# A nanobody against an Alteromonadales phosphatase

The target is a phosphatase from Alteromonadales, possibly a single domain of the full protein.

Target sequence: MPKMLFSIVALITLITTAQASDHGLNTPLPGLKNYQVNNSKMVSSGLPTKNHFEKLKSLGVNKVVDLIPGDRSEQRSLMNSMQLTYHNIAVEWENPTLENFQDYVAIMQQYEQSDGVILTHCRLNWRGAVFTYLYQITHLKTPEEKAKQEMLAIWQPNETWQRFIDDVLAQY

Starting nanobody (VHH): QVQLVESGGGLVQAEGSLRLSCLVSGDDIDWVLMGWYRQAPGKQREFVARIFFNGTAEYADSVRGRFTISKDNSKKTLYLQMGSLQPEDTAVYYCRLLRDQAYWGQGTQVTVSS

Co-folded model of the target and the binder:
């Protein structure tokens, strides 16, 4: 009898093993707005509390990309006190820019070979859903339908943000 | 306290060359993204070139093949070698360093006469 049946069982076992590698990141985080696991190295969310950051750190988050514009000095101080590597990209709600996305790409690529997980956050994960979507389809080999469904599970981009998406994709 | 000081700008004739320098004080530049941007009168600031920590460089299409970005970590200096300059390259050129946030220099004027 053909050994193809044994190979199918082995593939199922491999899939189960791969799922086990992500188990910790899928732990529920009550009260964290729109938390999402994008892949084994990327998570995204709305604005975490200090307790949320403590839990995220225990799950392997060691880098934070904050997309909120304005004075982020309190956030920066908290991240430093928790020894979380911190980047802020001031993404204006009314005017996301190609440069904002290029900065995001540079940060994500800087840590591509590093251990640990990167959290992308803003207030509601609306900015974050768009940025993680764009990074996944332009720089990772994530299937577009998967990445798009992740973004749409958070929100449907408005006209301004859809124009931003189109502008970024035109460069790729 | 990260500070960036550009130098090397000036007036040059078309097809000429200039080398811009950006001296960084208050930190090392080994593991940071750096770049050059420019702003012509009445226009928005635009990307020119950037260099990643591993030495990989990216360029705007308008300058590819004419400009070369490089850095010297020991001198804490970013460079932009500009060749085959055209009047359209006239702008204030800004050095940028991306760390926990973006830091900018005050700019150096480059003027290319026809």
């Amino acid at each position: 009898m053909p050994k193809m049946l044994f190979s199918i069982v082995a593939l199922i076992t491999l899939i189960t093993t791969a799922q086990a590698s992500d188990h910790g990141l899928n732990t529920p985080l009550p009260g964290l707005k729109n938390y999402q696991v994008n892949n084994s190295k990327m998570v995204s969310s709305g604005l975490p509390t200090k307790n949320h950051f403590e839990k995220l750190k225990s799950l392997g988050v060691n880098k934070v990309v904050d997309l909120i514009p304005g004075d982020r000095s309190e956030q920066r101080s908290l991240m430093n006190s928790m020894q979380l590597t911190y980047h802020n990209i001031a993404v204006e709600w009314e005017n996301p820019t190609l440069e904002n996305f290029q900065d995001y790409v540079a940060i994500m690529q800087q840590y591509e070979q590093s251990d640990g997980v990167i959290l992308t956050h803003c207030r509601l994960n609306w900015r974050g859903a768009v940025f993680t979507y764009l990074y996944q389809i332009t720089h990772l080999k994530t299937p577009e339908e998967k990445a798009k469904q992740e973004m749409l599970a958070i929100w449907q981009p408005n006209e301004t943000w859809q124009r931003f998406i189109d502008d970024v994709l035109a460069q790729y | 306290q990260v500070q960036l000081v550009e130098s090397g700008g000036g007036l040059v004739q078309a097809e000429g060359s200039l080398r811009l320098s950006c001296l960084v004080s208050g930190d090392d530049i080994d593991w940071v993204l750096m770049g050059w941007y420019r702003q012509a009168p009445g226009k928005q600031r635009e990307f020119v070139a950037r260099i990643f920590f591993n030495g990989t460089a990216e360029y705007a299409d308008s300058v590819r093949g004419r400009f070369t970005i490089s850095k010297d970590n020991s001198k804490k200096t970013l460079y932009l070698q500009m060749g085959s300059l055209q009047p359209e390259d006239t702008a204030v050129y800004y050095c940028r360093l991306l760390r926990d946030q973006a830091y900018w220099g005050q700019g150096t004027q480059v003027t290319v006469s026809s």

The site combines a helical face from Glu99 to Tyr111, a strand from Tyr86 to Asn88, and Arg76 on another helix. From here on, target residues are labelled as such and all others are the binder's. Numbering is sequential along each chain and follows no antibody scheme.

All structures and changes in binding described here come from computation, not measurement. Each trial modifies the template, the best design so far, and is compared with it.

## The helical face

Trial 1, p.Phe53Tyr, alters a CDR2 ring that rests on target Gln110. With this replacement, the binder is predicted to bind about as before, and the starting design remains the template. Tyrosine keeps the same contact, so its hydroxyl apparently adds little.

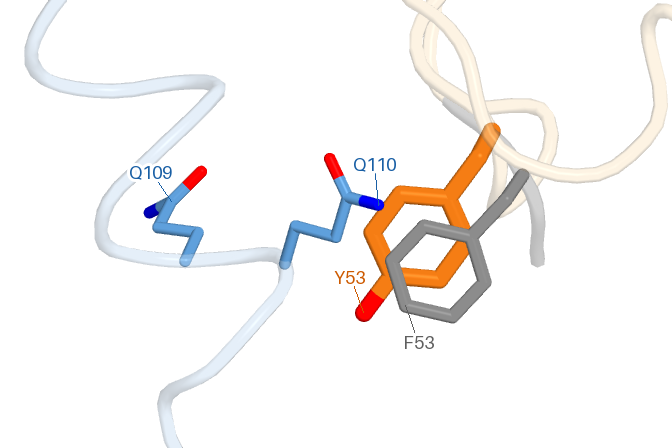
The p.Phe53Tyr replacement beside target Gln109 and Gln110, with the old side chain gray, the new one orange and target residues blue. In every panel, a dashed line is a polar contact in that particular model; the discussion ignores those that don't recur across predictions.

Trial 2 is p.Phe52Tyr/p.Arg96Tyr/p.Leu98Phe. Phe52 lies against target Ala106. In CDR3, Arg96 forms salt bridges with target Glu99 and Asp103, and Leu98 contacts target Asp103 and Ile107. When these replacements are introduced, predicted binding declines sharply, and they are discarded. No reliable complex emerges, but tyrosine's inability to balance two carboxylates is a plausible cause.

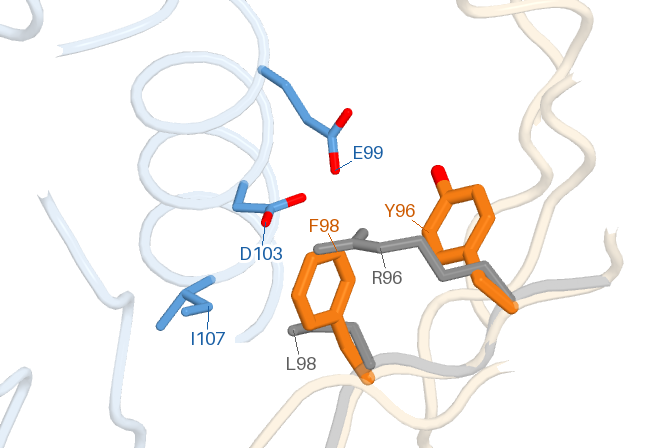
p.Arg96Tyr/p.Leu98Phe laid onto the template's pose, near target Glu99, Asp103 and Ile107.

Trial 3 is p.Asp28Ile/p.Leu33Thr/p.Glu58Lys. Only Leu33, in CDR1, has a steady contact, with target Ala106. This binder is expected to bind more loosely and is dropped. Its placement is uncertain, though the smaller, more polar threonine may cover the alanine less well.

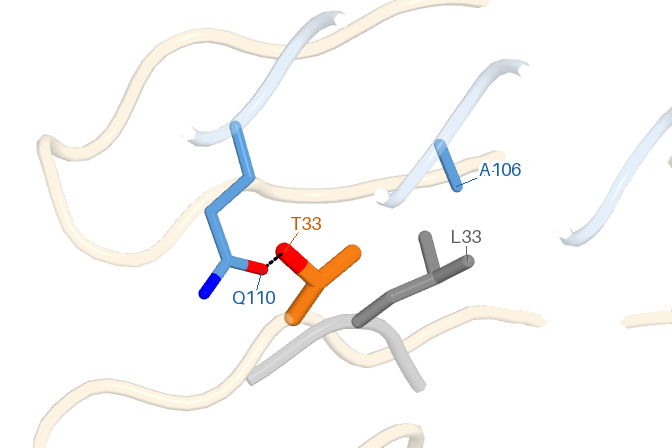
p.Leu33Thr near target Ala106 and Gln110.

## CDR3 and the strand edge

Trial 4, p.Arg50Ser/p.Arg96Asp/p.Asp100Glu, changes Arg50, which leans on target Gln102, along with the bridging Arg96 and Asp100. Asp100 forms a salt bridge with target Arg76 and a backbone-to-backbone hydrogen bond with target Asn88. Where these replacements are made, predicted affinity falls steeply, so the template stays. The pose is unresolved, but an aspartate at 96 would probably repel the target's acidic pair.

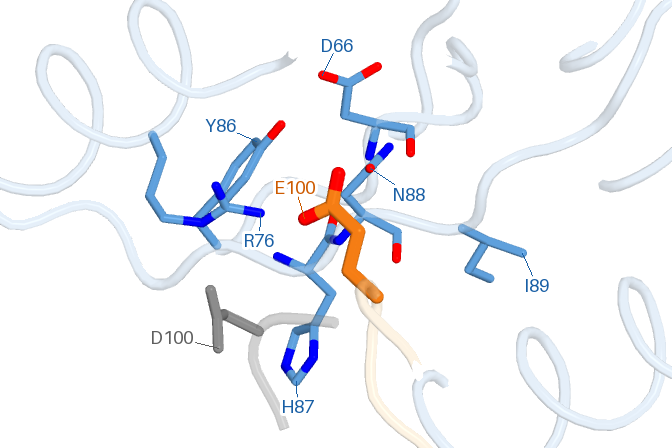
p.Asp100Glu laid onto the template's pose, among target Asp66, Arg76 and Tyr86 to Ile89.

Trial 5, p.Phe53Met/p.Leu98Asn/p.Asp100Thr, alters the partners of target Gln110, Asp103, Ile107, Arg76 and Asn88. In this variant, modelled recognition is much poorer, and it is set aside. With no dependable structure, one can only suspect that polar asparagine is a poor neighbor for target Ile107.

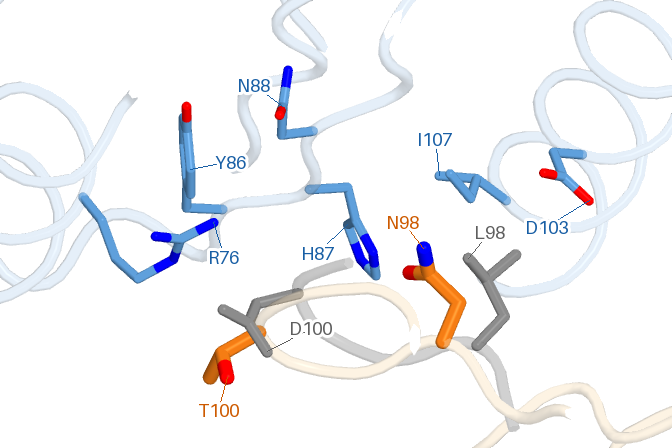
p.Leu98Asn/p.Asp100Thr laid onto the template's pose, with target Arg76, Tyr86 to Asn88, Asp103 and Ile107.

Trial 6, p.Leu98Phe/p.Arg99Tyr/p.Asp100Glu, rewrites the stretch that spans helix and strand, including Arg99, which makes a backbone hydrogen bond to target His87. The variant is predicted to associate far less readily and is not kept. Its contacts cannot be assigned, although larger side chains at 98 and 100 may crowd the loop.

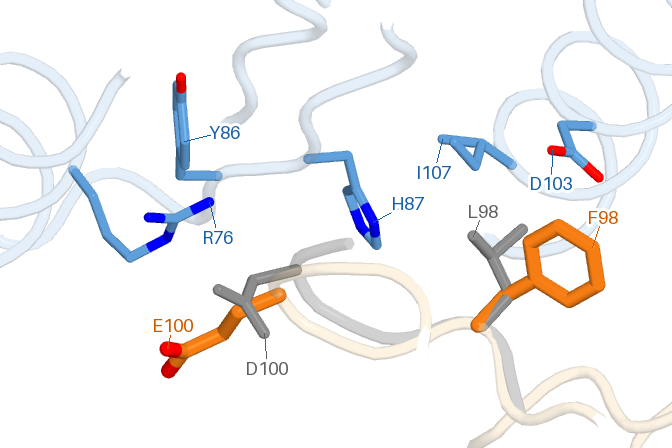
p.Leu98Phe/p.Asp100Glu laid onto the template's pose, with target Arg76, Tyr86, His87, Asp103 and Ile107.

Trial 7 is p.Trp31His/p.Arg50Ser/p.Asp100Asn. Trp31 grazes target Gln110, Arg50 meets target Gln102, and Asp100 holds target Arg76 and Asn88. Once these are replaced, the binder is expected to bind far more loosely, and the template is unchanged. No convincing pose appears, leaving the cause open.

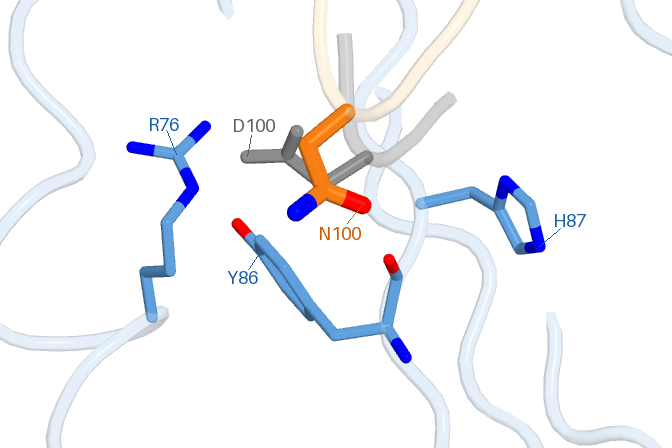
p.Asp100Asn beside target Arg76, Tyr86 and His87.

Trial 8, p.Phe53Tyr/p.Leu98Tyr/p.Gln101Glu, changes two helix contacts and Gln101, which hydrogen-bonds to target Arg76. Computed binding declines greatly, and the variant is dropped without a trustworthy pose. Since Tyr53 alone is neutral, suspicion falls on the ring at 98 or the charge at 101.

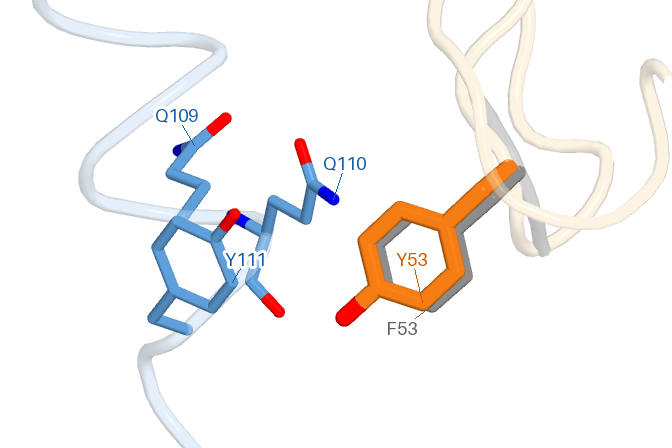
p.Phe53Tyr laid onto the template's pose, beside target Gln109, Gln110 and Tyr111.

Trial 9, p.Arg99Ile, alters only the residue that bonds to target His87. This binder is predicted to bind more loosely and is not adopted. Its position is unclear. Isoleucine can make the same backbone bond in principle, so its branching near the main chain may disturb the loop's fit.

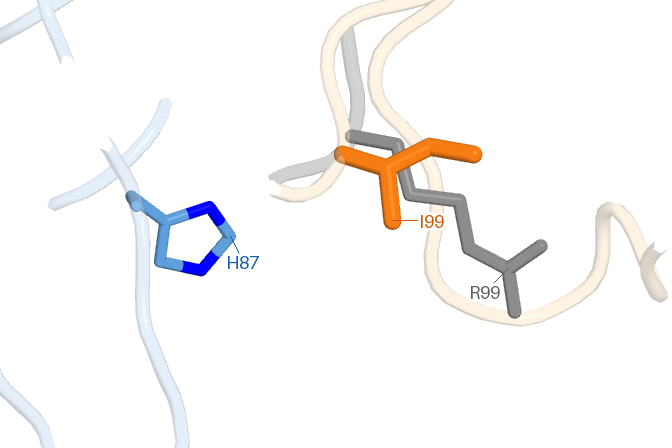
p.Arg99Ile next to target His87.

## CDR2 and its neighbors around target Ala106

Trial 10, p.Phe52Leu/p.Phe53Trp/p.Asp100Thr, replaces the rings on target Ala106 and Gln110 and the aspartate at target Arg76 and Asn88. Predicted affinity drops a long way, and the template stands. The complex is too uncertain to show why.

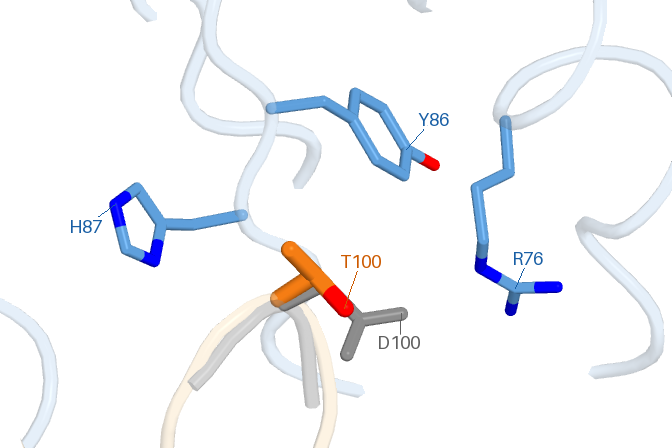
p.Asp100Thr with target Arg76, Tyr86 and His87.

Trial 11, p.Leu33Asp/p.Arg50His/p.Phe52Asp, changes both residues covering target Ala106 and the one touching target Gln102. Modelled recognition is far poorer, so none is retained. No firm pose is found, but burying two carboxylates against a methyl group would probably be costly.

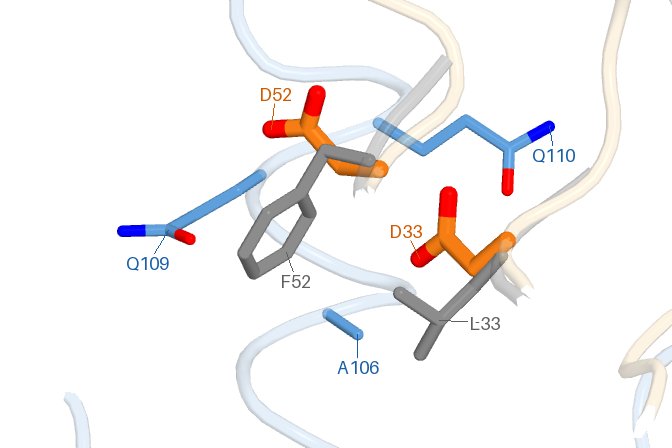
p.Leu33Asp/p.Phe52Asp laid onto the template's pose, near target Ala106, Gln109 and Gln110.

Trial 12, p.Phe52Ile/p.Phe53Tyr/p.Asp100Leu, again alters the contacts with target Ala106, Gln110, Arg76 and Asn88. The variant is expected to associate much less readily and is discarded. Its docking is unsettled, though leucine may be too hydrophobic for the polar surroundings of position 100.

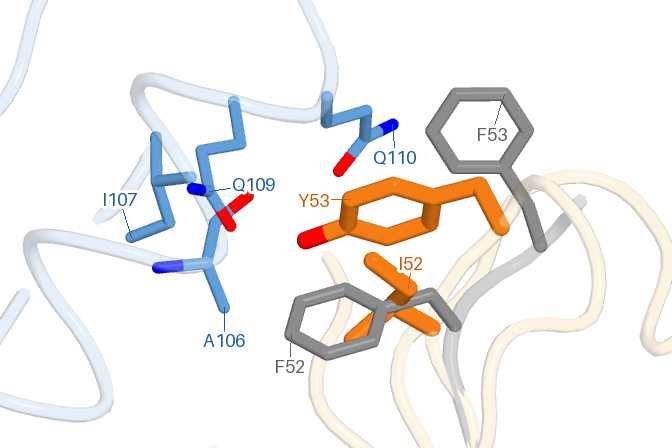
p.Phe52Ile/p.Phe53Tyr laid onto the template's pose, with target Ala106, Ile107, Gln109 and Gln110.

## The charged patches

Trial 13, p.Arg96Asn/p.Arg99Leu/p.Gln101Lys, replaces the partners of the target's acidic pair, His87 and Arg76, respectively. Once it is made, the binder is predicted to bind far more loosely, and the template is kept. Without a credible pose, the likely faults are the lost charge at 96 and a lysine facing an arginine.

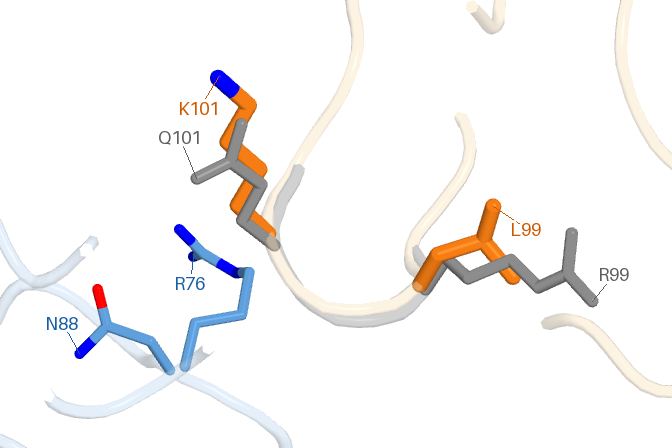
p.Arg99Leu/p.Gln101Lys laid onto the template's pose, near target Arg76 and Asn88.

Trial 14, p.Arg50Thr/p.Arg96Asn/p.Leu98Ile, changes the residues meeting target Gln102, Glu99, Asp103 and Ile107. When it is introduced, computed binding declines heavily, and it goes no further. The pose is doubtful, but the result again fits a need for positive charge at 96.

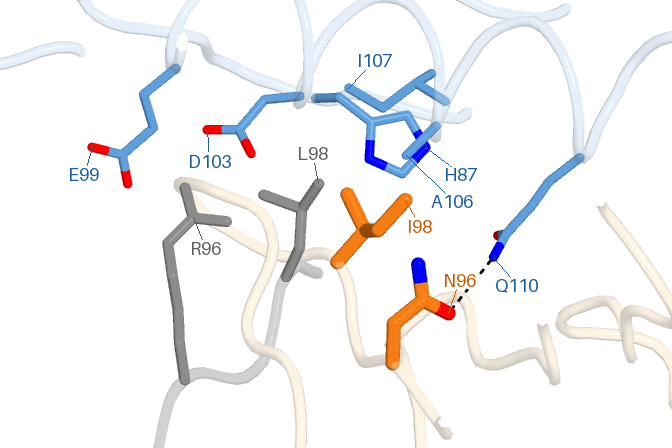
p.Arg96Asn/p.Leu98Ile with target His87, Glu99, Asp103, Ala106, Ile107 and Gln110.

Trial 15, p.Arg50Asn/p.Phe52Ile/p.Asp100Gly, alters contacts with target Gln102, Ala106, Arg76 and Asn88. This binder is expected to bind much more loosely and is set aside. No clear arrangement results, though glycine may leave the strand-pairing backbone too flexible.

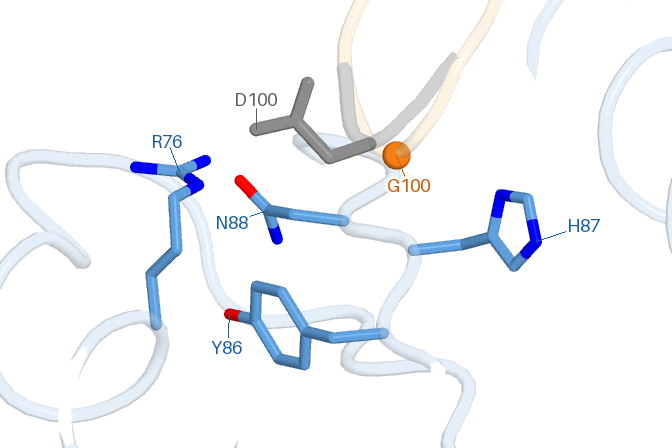
p.Asp100Gly laid onto the template's pose, beside target Arg76 and Tyr86 to Asn88.

## The rim of the site

Trial 16 is p.Asp30Gly/p.Phe53Trp/p.Arg99Tyr. Asp30 has no steady contact, Phe53 rests on target Gln110, and Arg99 bonds to target His87. Predicted affinity climbs greatly, and the variant becomes the template.

Trp53 now covers target Gln109 as well as Gln110, Tyr99 keeps the backbone bond, and Gly30 makes no lasting contact. Val32 gains packing against target Ala106 and Ile107, while Arg50 loses its packing on target Gln102. The broad indole may suit the glutamines, and glycine may let CDR1 settle closer. None can be credited alone, and Trp53 and Tyr99 each also occur in a far poorer variant.

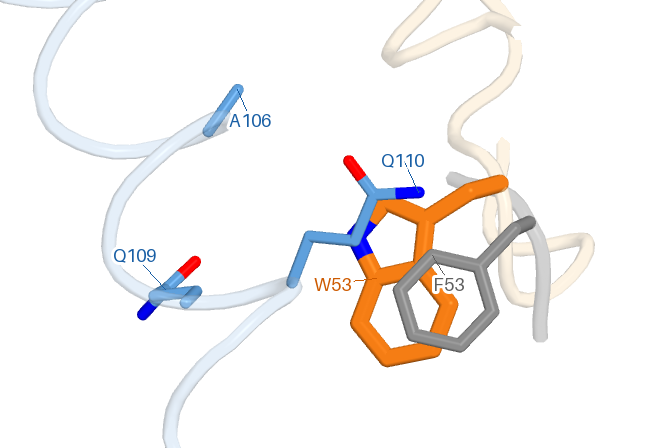
p.Phe53Trp with target Ala106, Gln109 and Gln110.

Trial 17, p.Phe52Leu, shrinks a side chain lying on target Ala106. In this variant, modelled recognition is better, and it becomes the template. Leu52 has no steady target contact, so the contacts do not explain the gain. It may give its neighbors room in this template, since the same replacement is part of the poorly faring trial 10.

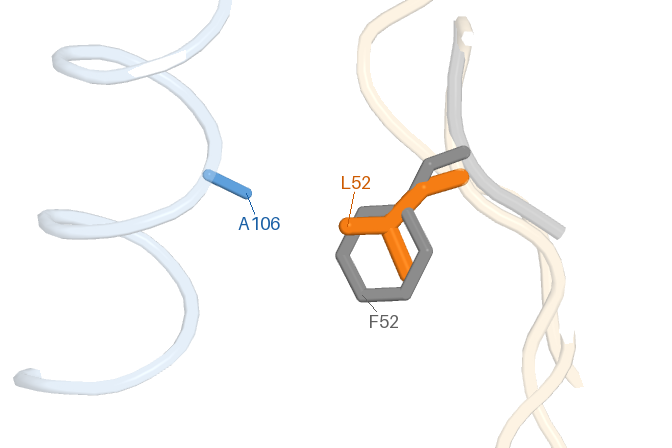
p.Phe52Leu near target Ala106.

Trial 18 is p.Asp28Val/p.Asp100Thr/p.Ala102Val. Asp28 and Ala102 lack steady contacts, whereas Asp100 engages target Arg76 and Asn88. The variant is predicted to associate more readily and is adopted.

Thr100 gives up the salt bridge but keeps the backbone bond. Val102 brushes target Asn88 and Asp103, and Val28 stays out of steady contact. Val32 gains packing on target His87 as Tyr99 loses it, and Arg96 adds packing on target Glu99. The salt bridge is apparently dispensable here, perhaps because threonine favors an extended backbone. Thr100 also occurs in trials 5 and 10, however, so the gain belongs to the combination.

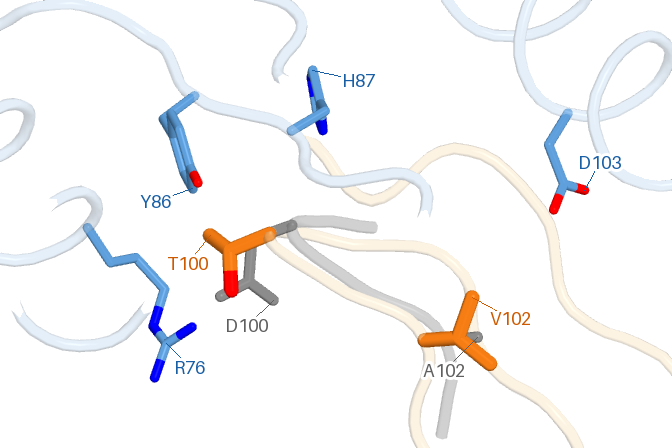
p.Asp100Thr/p.Ala102Val with target Arg76, Tyr86, His87 and Asp103.

## The assembled interface

The best design carries the replacements of trials 16, 17 and 18. It is predicted to bind far better than the start, with a confidently modelled interface.

Final sequence: QVQLVESGGGLVQAEGSLRLSCLVSGDVIGWVLMGWYRQAPGKQREFVARILWNGTAEYADSVRGRFTISKDNSKKTLYLQMGSLQPEDTAVYYCRLLYTQVYWGQGTQVTVSS

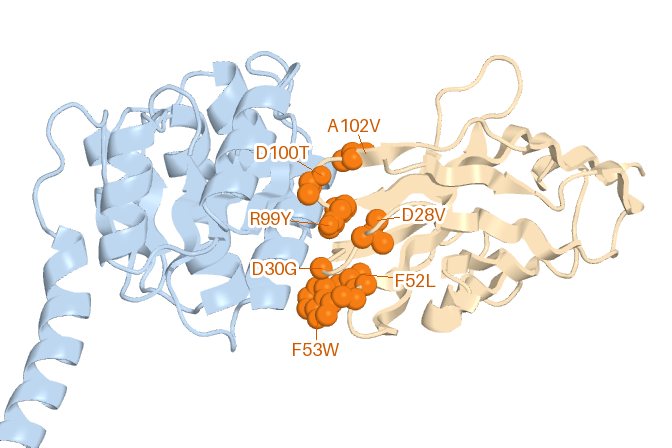
The final complex, with the target pale blue, the binder pale orange and side chains that differ from the start as orange spheres.

On the helix, the predictions favor arginine at 96 for target Glu99 and Asp103, supported by hydrogen bonds from framework Tyr37 to target Glu99 and from Arg50 to target Gln102. They favor compact hydrophobic side chains, Val32 and Leu98, against target Ile107. A broad ring at 53 covers target Ala106, Gln109 and Gln110, while Trp31 adds a backbone bond to target Gln110. Beside that ring, leucine is preferred to phenylalanine at 52.

At the strand, the predictions favor backbone bonds from positions 99 and 100 to target His87 and Asn88, here carried by tyrosine and threonine. Neutral, polar Gln101 serves target Arg76.

They disfavor isoleucine at 99. Less certainly, because these changes come only in groups, they disfavor replacing Arg50, Arg96 or Leu98, placing acids against target Ala106, and putting a charge at 101. Replacements that fare badly in one combination can fare well in another, so each is best judged in the template that will carry it.